# Editing a minibinder against a DUF1273 domain-containing protein

Target, a DUF1273 domain-containing protein from Eubacteriales: MRTTTVSFFGHRQMKAPLQTEQNLEKIISHLLQENDFIEFLVGRNGEFDQIVSSTIRKCKRQIRNDNSVLIWVMPYSTAEYRNNKRSFLSYYDEIEICEQAAAAHYKAAFQIRNRAMVDRSDLVILYIDHSYGGAYQTFQYVKKIGKKHINIAESDDSFSQLYHFPSYTIP

Starting binder, 77 residues: MIRFRIRVRNAGRPPLSEEIRRAIEEALRRELKRLGPENLEEFKEVLEKLAKELPNVRLYPKERNGVIIVYVFYLED

Here is the predicted structure of the unmutated complex.
């Protein structure tokens, strides 16, 4: 049984949201078709996160809805979450609070959450087109630890790169 | 016996009734306790066997924080 954990990170504001959605749709559809089970780890911290979450939900409806879970990973609990838990669970399949992040100073919490998501992932998908911000800091961590990743902000004509990433089965 | 939790998900239409959800969960819990897998690999083997006997169900184990989460996707027949 081939199982995979994939996390996503990108900028809070997106220059090309429609093209980004199209690229994500191809990658996510491939993942759903090529794996027995997938955990998708997402945040809720900007435009890229929203595009990822909506695209995963679309692909699950259109391609295959029985082999993946969409998990929102929070750095800590908020009143908004607690007051609207049912609504969030109608959108996400599961919601997690990262305990390491929740125990940290709030200014560090999002980076600790991001690193925990990267650490448990077999593949990290990113949209990074500039060298600053929280998503860029996460990208630096991904490269530092040698985690397998795809930065979809690179050339749109890198079509072969999008279709040739390897199986994530661990021997 | 290894710790586990069962999460039943609706994979199709119509929506999964609470009665069917509870029946699936209880049946799986009973079988897992009866077979008594003692480690993650035995747990995966038991789930694979049970999946062959339940054609309308897909079972996926994932370990998280010392607990196995069993995702159960119920398929419309």
């Amino acid at each position: 049984m081939r199982t995979t954990t994939v996390s996503f990170f990108g900028h809070r504001q997106m220059k090309a949201p429609l093209q980004t959605e199209q690229n994500l749709e191809k990658i996510i559809s491939h993942l759903l078709q090529e794996n027995d089970f997938i955990e998708f780890l997402v945040g809720r911290n900007g435009e890229f996160d929203q595009i990822v979450s909506s695209t995963i939900r679309k692909c699950k409806r259109q391609i295959r809805n029985d082999n993946s879970v969409l998990i929102w990973v929070m750095p800590y609990s908020t009143a908004e979450y607690r007051n609207n838990k049912r609504s969030f669970l109608s959108y996400y399949d599961e919601i997690e609070i990262c305990e390491q992040a929740a125990a940290a100073h709030y200014k560090a919490a999002f980076q600790i959450r991001n690193r925990a998501m990267v650490d448990r992932s077999d593949l990290v998908i990113l949209y990074i087109d500039h060298s600053y911000g929280g998503a860029y800091q996460t990208f630096q961590y991904v490269k530092k630890i040698g985690k397998k990743h795809i930065n979809i902000a690179e050339s749109d004509d890198s079509f072969s790169q999008l279709y040739h990433f390897p199986s994530y089965t661990i021997p | 016996m290894i710790r586990f939790r069962i999460r039943v998900r609706n994979a199709g239409r119509p929506p999964l009734s609470e009665e069917i959800r509870r029946a699936i969960e209880e049946a799986l819990r009973r079988e897992l306790k009866r077979l008594g897998p003692e480690n993650l690999e035995e747990f995966k083997e038991v789930l694979e066997k049970l999946a062959k006997e339940l054609p309308n169900v897909r079972l996926y184990p994932k370990e998280r924080n010392g607990v196995i989460i069993v995702y159960v996707f119920y398929l419309e027949d």

The site on the target combined hydrophobic strand residues, F37 and V69, with the acidic side chains of E39, D93, E94 and E96. It also included M1 and a polar loop running from R64 to N67. The binder met this surface mainly with its three strands. All structures and outcomes described here were predicted by computation rather than measured.

## Trial 1: Y60N

The Y60N variant lost predicted affinity. In the binder's second strand, Y60 had packed against target M1, F37 and N67 and hydrogen-bonded to the backbone of D66. Asparagine was probably too short to span these partners, although the variant could not be placed reliably on the target. Tyrosine stayed.

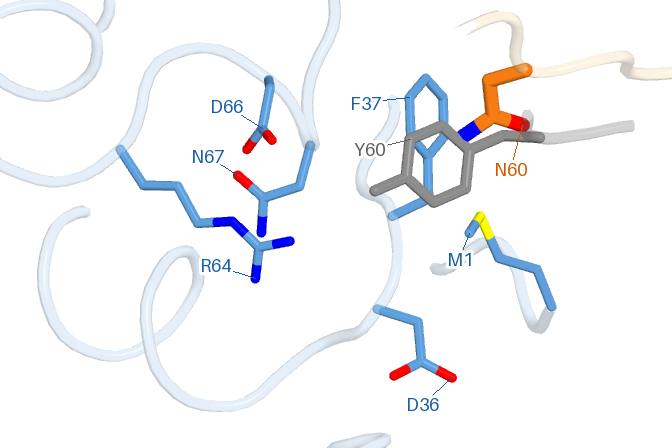
Y60N near target M1, F37, D66 and N67, with the old side chain gray, the new one orange and target residues blue. Throughout, dashed lines are the polar contacts of just the one model drawn; the description keeps to bonds found in a majority of the models.

## Trial 2: P61E

Under P61E, the modelled interface became weaker, and the edit was dropped. Binder P61, also in the second strand, had rested against target M1. A charged glutamate may have suited that nonpolar neighbor poorly, but its binding geometry was too uncertain to tell.

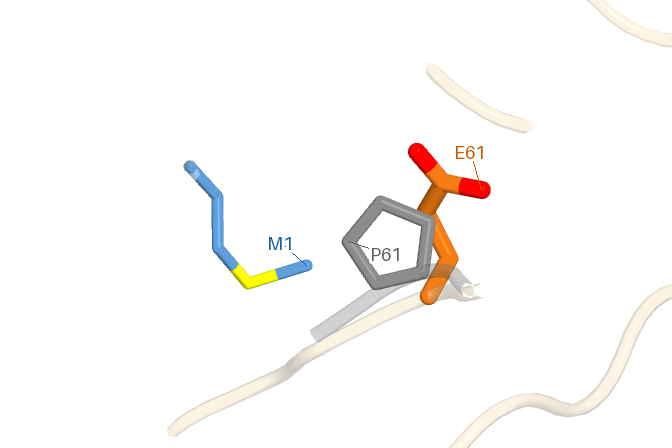
P61E beside target M1.

## Trial 3: Y71F

Y71F made predicted binding little different. In the binder's third strand, Y71 had touched target F37 and V69 and hydrogen-bonded to E94. Phenylalanine, lacking the hydroxyl, simply packed against V69 and E94, which suggested that this hydrogen bond was dispensable. The starting binder remained the best design so far.

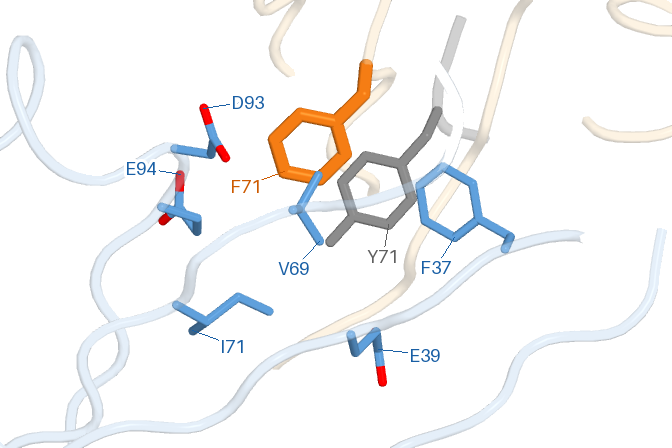
Y71F among target F37, V69 and E94.

## Trial 4: R9H

R9H was computed to be highly favorable and was carried forward. In the binder's first strand, arginine had contacted only target D93, bonding to its backbone. Histidine packed against target V69, D93 and E94 and hydrogen-bonded to E94, so its compact polar ring apparently suited this boundary between hydrophobic and acidic surface. Nearby, binder R7 gained packing against E94, while binder Y71 lost its bond to it.

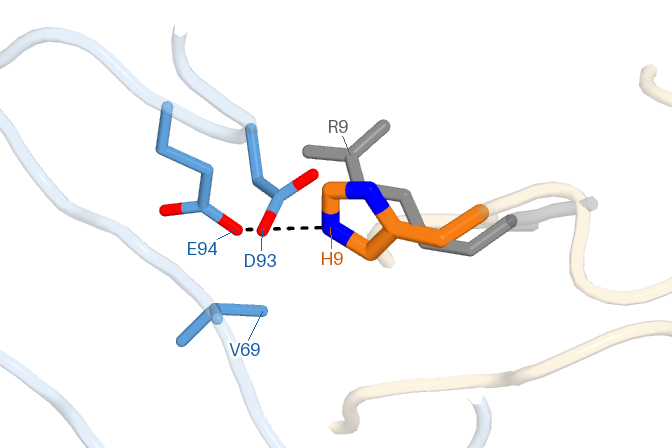
R9H with target V69, D93 and E94.

## Trial 5: H9Y and E41V

The form with H9Y and E41V was predicted to grip the target far less tightly and was discarded. Tyrosine kept a hydrogen bond to target E94 but no longer packed against it, and binder F73 lost touch with target N67 and S68. The larger ring may have shifted the interface. However, E41V, which made no lasting target contact, could also have hurt by placing a poor helix former in the binder's second helix.

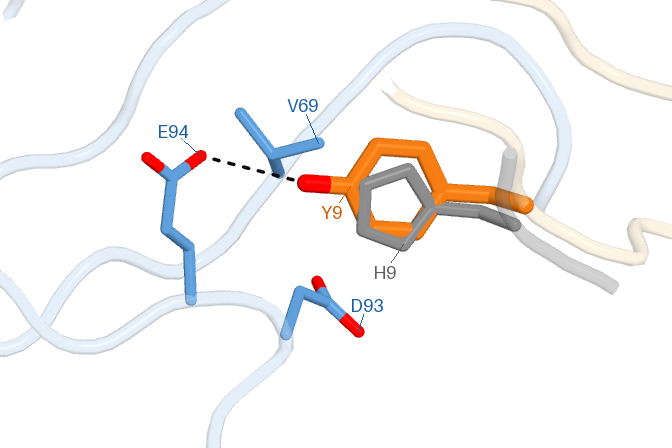
H9Y with target V69, D93 and E94.

## Trial 6: P14G and K62V

The variant with P14G and K62V gained predicted affinity, and both edits were kept. In the best design so far, second-strand K62 had hydrogen-bonded to target T5 and lain against E39. Valine gave up that bond and packed against both F37 and E39. A hydrophobic, strand-favoring residue plausibly fitted here, but a contribution from P14G, in a binder loop without steady target contact, could not be excluded.

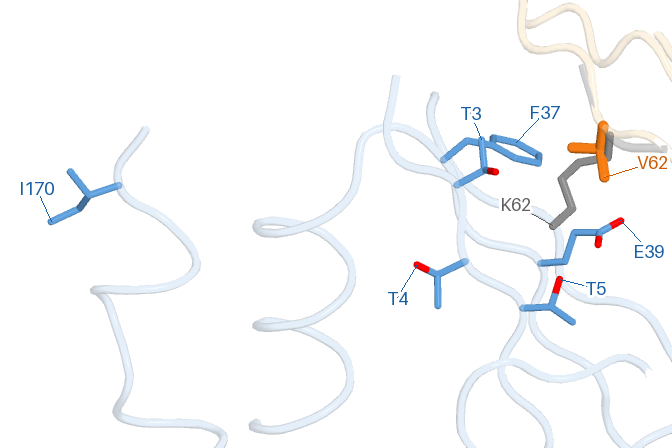
K62V near target T5, F37 and E39.

## Trial 7: R7K and V57L

Under R7K and V57L, the modelled interface became stronger, and both joined the best design so far. In the binder's first strand, lysine preserved arginine's packing and salt bridge with target E94. Second-strand position 57 had no lasting target contact before or after. The contacts did not explain the gain.

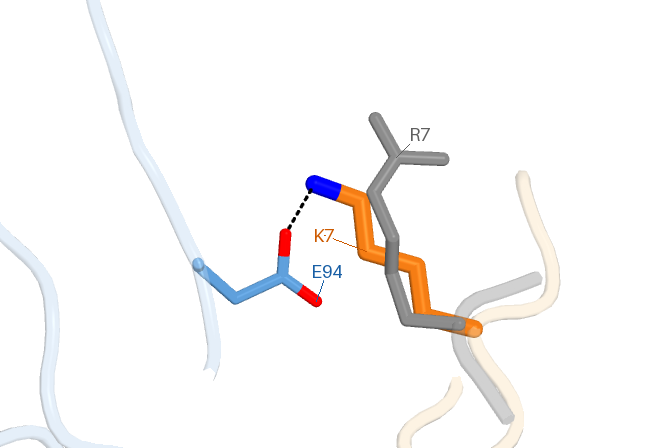
R7K beside target E94.

## Trial 8: G12S and F73L

G12S and F73L together made predicted binding weaker and were rejected. In the binder's third strand, F73 had spanned target F37, D66, S68 and V69, whereas leucine reached only D66. Loss of the broad aromatic surface was the likelier cause, since binder loop position 12 held no steady target contact with either residue.

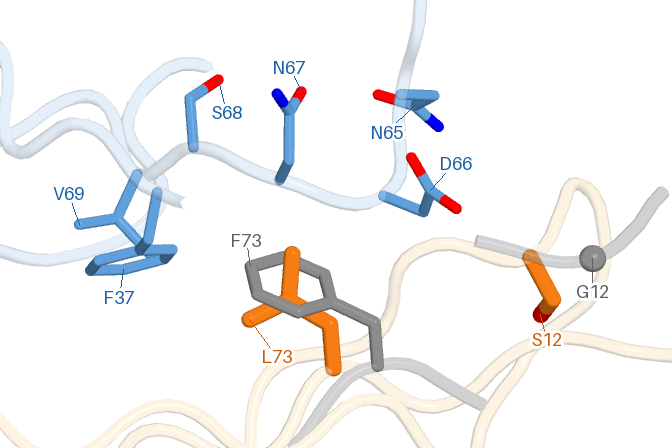
F73L and G12S, with target F37, D66, S68 and V69.

## Trial 9: G12S and G36R

Pairing G12S with G36R had essentially no computed effect. Both lay in binder loops, and neither engaged the target consistently before or after, so the added positive charge found no acidic partner there. Neither edit was kept.

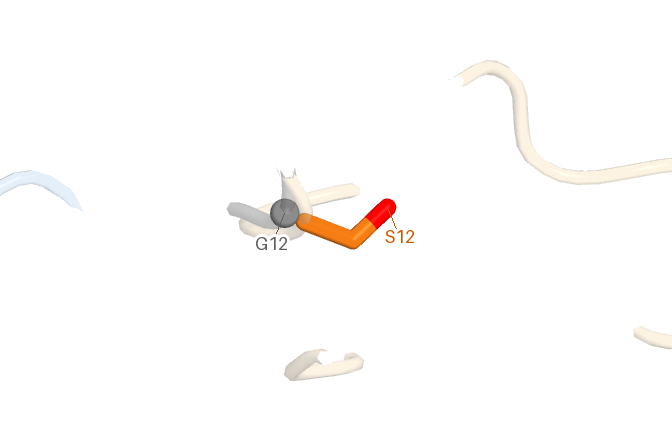
G12S, with no target residue close enough to draw.

## Trial 10: L59W and Y71I

The form with L59W and Y71I was predicted to hold the target much less tightly and was set aside. By this stage, binder Y71 packed against target F37, E39 and V69 and hydrogen-bonded to E39. Isoleucine retained only F37. Given the earlier tolerance of phenylalanine, the ring probably mattered more than the hydroxyl. L59W lost a marginal contact with target M1, and its bulk may also have disturbed the binder's second strand.

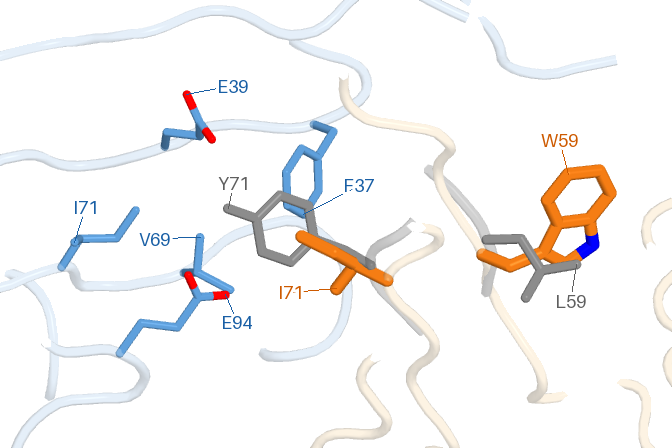
Y71I and L59W, with target F37, E39 and V69.

## Trial 11: P15L

The P15L variant kept about the same predicted affinity. Neither proline nor leucine at this binder loop position made a lasting contact with the target, and proline was retained.

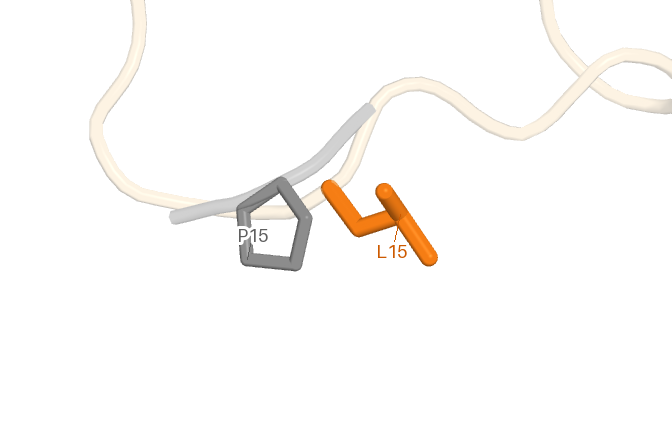
P15L, with no target residue near enough to show.

## Trial 12: Y60H and P61S

Under Y60H and P61S, the modelled interface became far weaker, so both were dropped. Binder Y60 had packed against target D36, F37 and N67 and hydrogen-bonded to target R64 and the D66 backbone. Histidine kept the F37 and D66 interactions and touched M1, but lost the rest. Serine gave up proline's packing against target M1 and merely grazed T3, while binder K44 and E48 also lost M1. Either edit could have contributed.

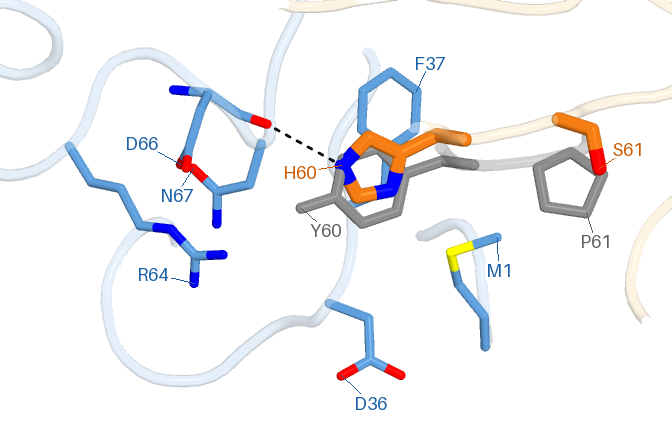
Y60H and P61S near target M1, D36, F37, R64, D66 and N67.

## Trial 13: E48F and Y60I

E48F and Y60I made predicted binding weaker and were not kept. Isoleucine packed against target M1 and F37 but could not supply tyrosine's hydrogen bonds. In the binder's second helix, E48F removed a contact with target M1. Binder R58 also traded its salt bridge with target D66 for bonds to the target backbone. The result fitted a preference for tyrosine at position 60 without isolating it.

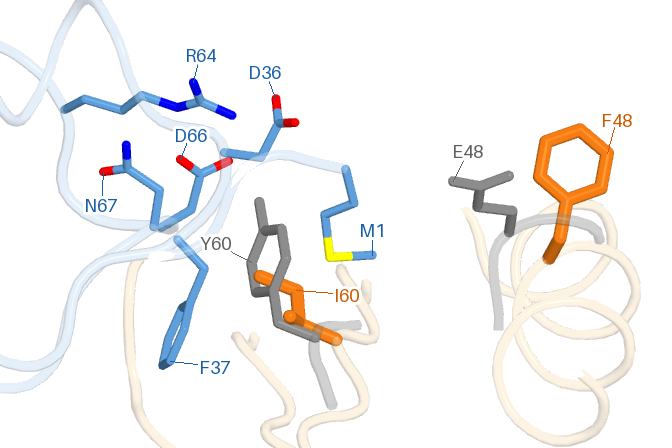
Y60I and E48F, with target M1, F37 and D66.

## Trial 14: A11E and E48F

The combination of A11E and E48F was computed to be highly unfavorable and was discarded. Binder loop residue A11 had nestled against target N65 and D66, bonding to N65 through its own backbone. Glutamate kept the packing but lost the bond, and its charge may have been repelled by D66. E48F again lost target M1 and may have shared responsibility.

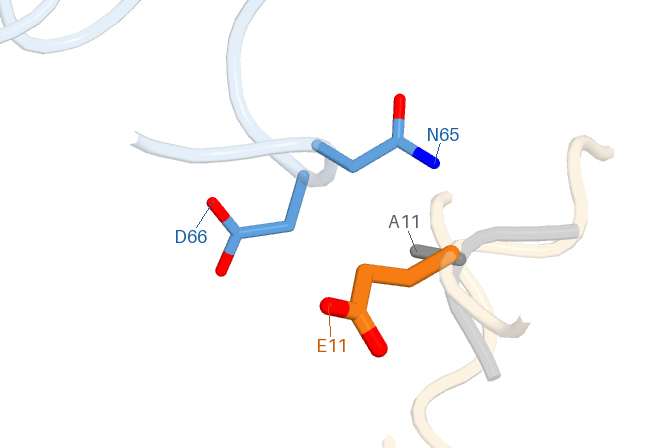
A11E beside target N65 and D66.

## Trial 15: R58A and R64K

The form with R58A and R64K was predicted to grip less tightly, so both second-strand arginines stayed. Alanine removed a like-charge encounter with target R64, but also the salt bridge to target D66. Lysine kept a salt bridge to target E96 and added one to E39, yet stopped packing against R120. Binder A11 also lost its bond to target N65. The losses apparently outweighed the gains.

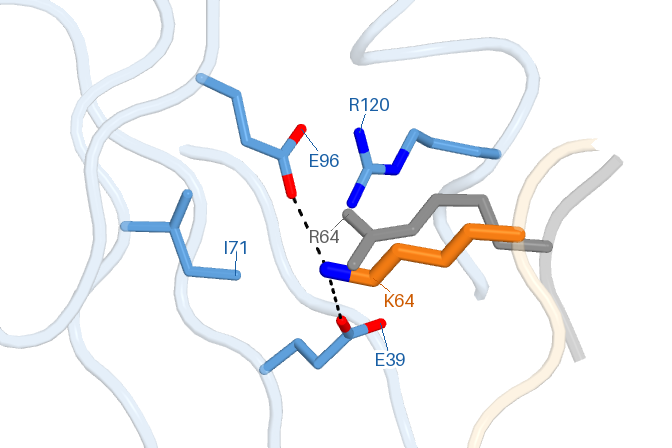
Binder R64K among target E39, I71, E96 and R120.

## Trial 16: G12S

The G12S variant kept roughly the same predicted affinity and was not adopted. The loop position still lacked steady target contact, and binder K44 lost its packing against target M1 at no evident cost. This neutral result strengthened the case that F73L caused the loss in trial 8.

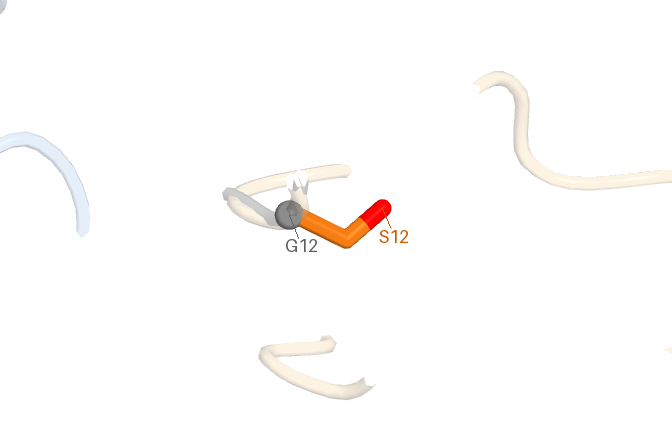
G12S, without any target residue in drawing range.

## The final design and the target's preferences

The best design overall came from trial 7. It carried R7K, R9H, P14G, V57L and K62V, and its confidently modelled interface was predicted to be far better than the starting one.

Final binder: MIRFRIKVHNAGRGPLSEEIRRAIEEALRRELKRLGPENLEEFKEVLEKLAKELPNLRLYPVERNGVIIVYVFYLED

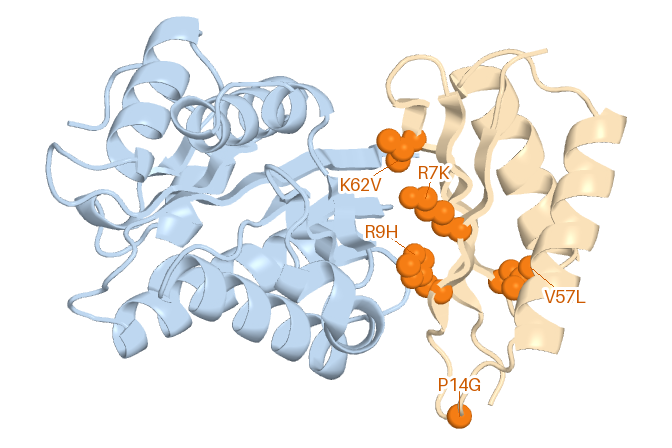
The final complex, with the target pale blue, the binder pale orange and side chains that differ from the start as orange spheres.

The predictions favored aromatic binder residues over target F37 and V69: tyrosine at position 60, which also bonded to the polar loop, tyrosine or phenylalanine at 71, and phenylalanine at 73. Histidine at binder position 9, against target V69, D93 and E94, gave the clearest single gain. Valine at 62 also appeared suitable, though it was tested only in a pair.

Around this core, the favored binder kept P61 against target M1 and the small A11 against target N65 and D66. Its basic residues K7, R58 and R64 paired with target E94, D66 and E96, respectively. The predictions argued against glutamate at binder position 61 and, largely from paired edits, against smaller nonaromatic residues at 60, 71 and 73, histidine at 60, tyrosine at 9, glutamate at 11 and removal of the charge at 58. Edits at binder loop positions 12, 15 and 36 offered no predicted benefit.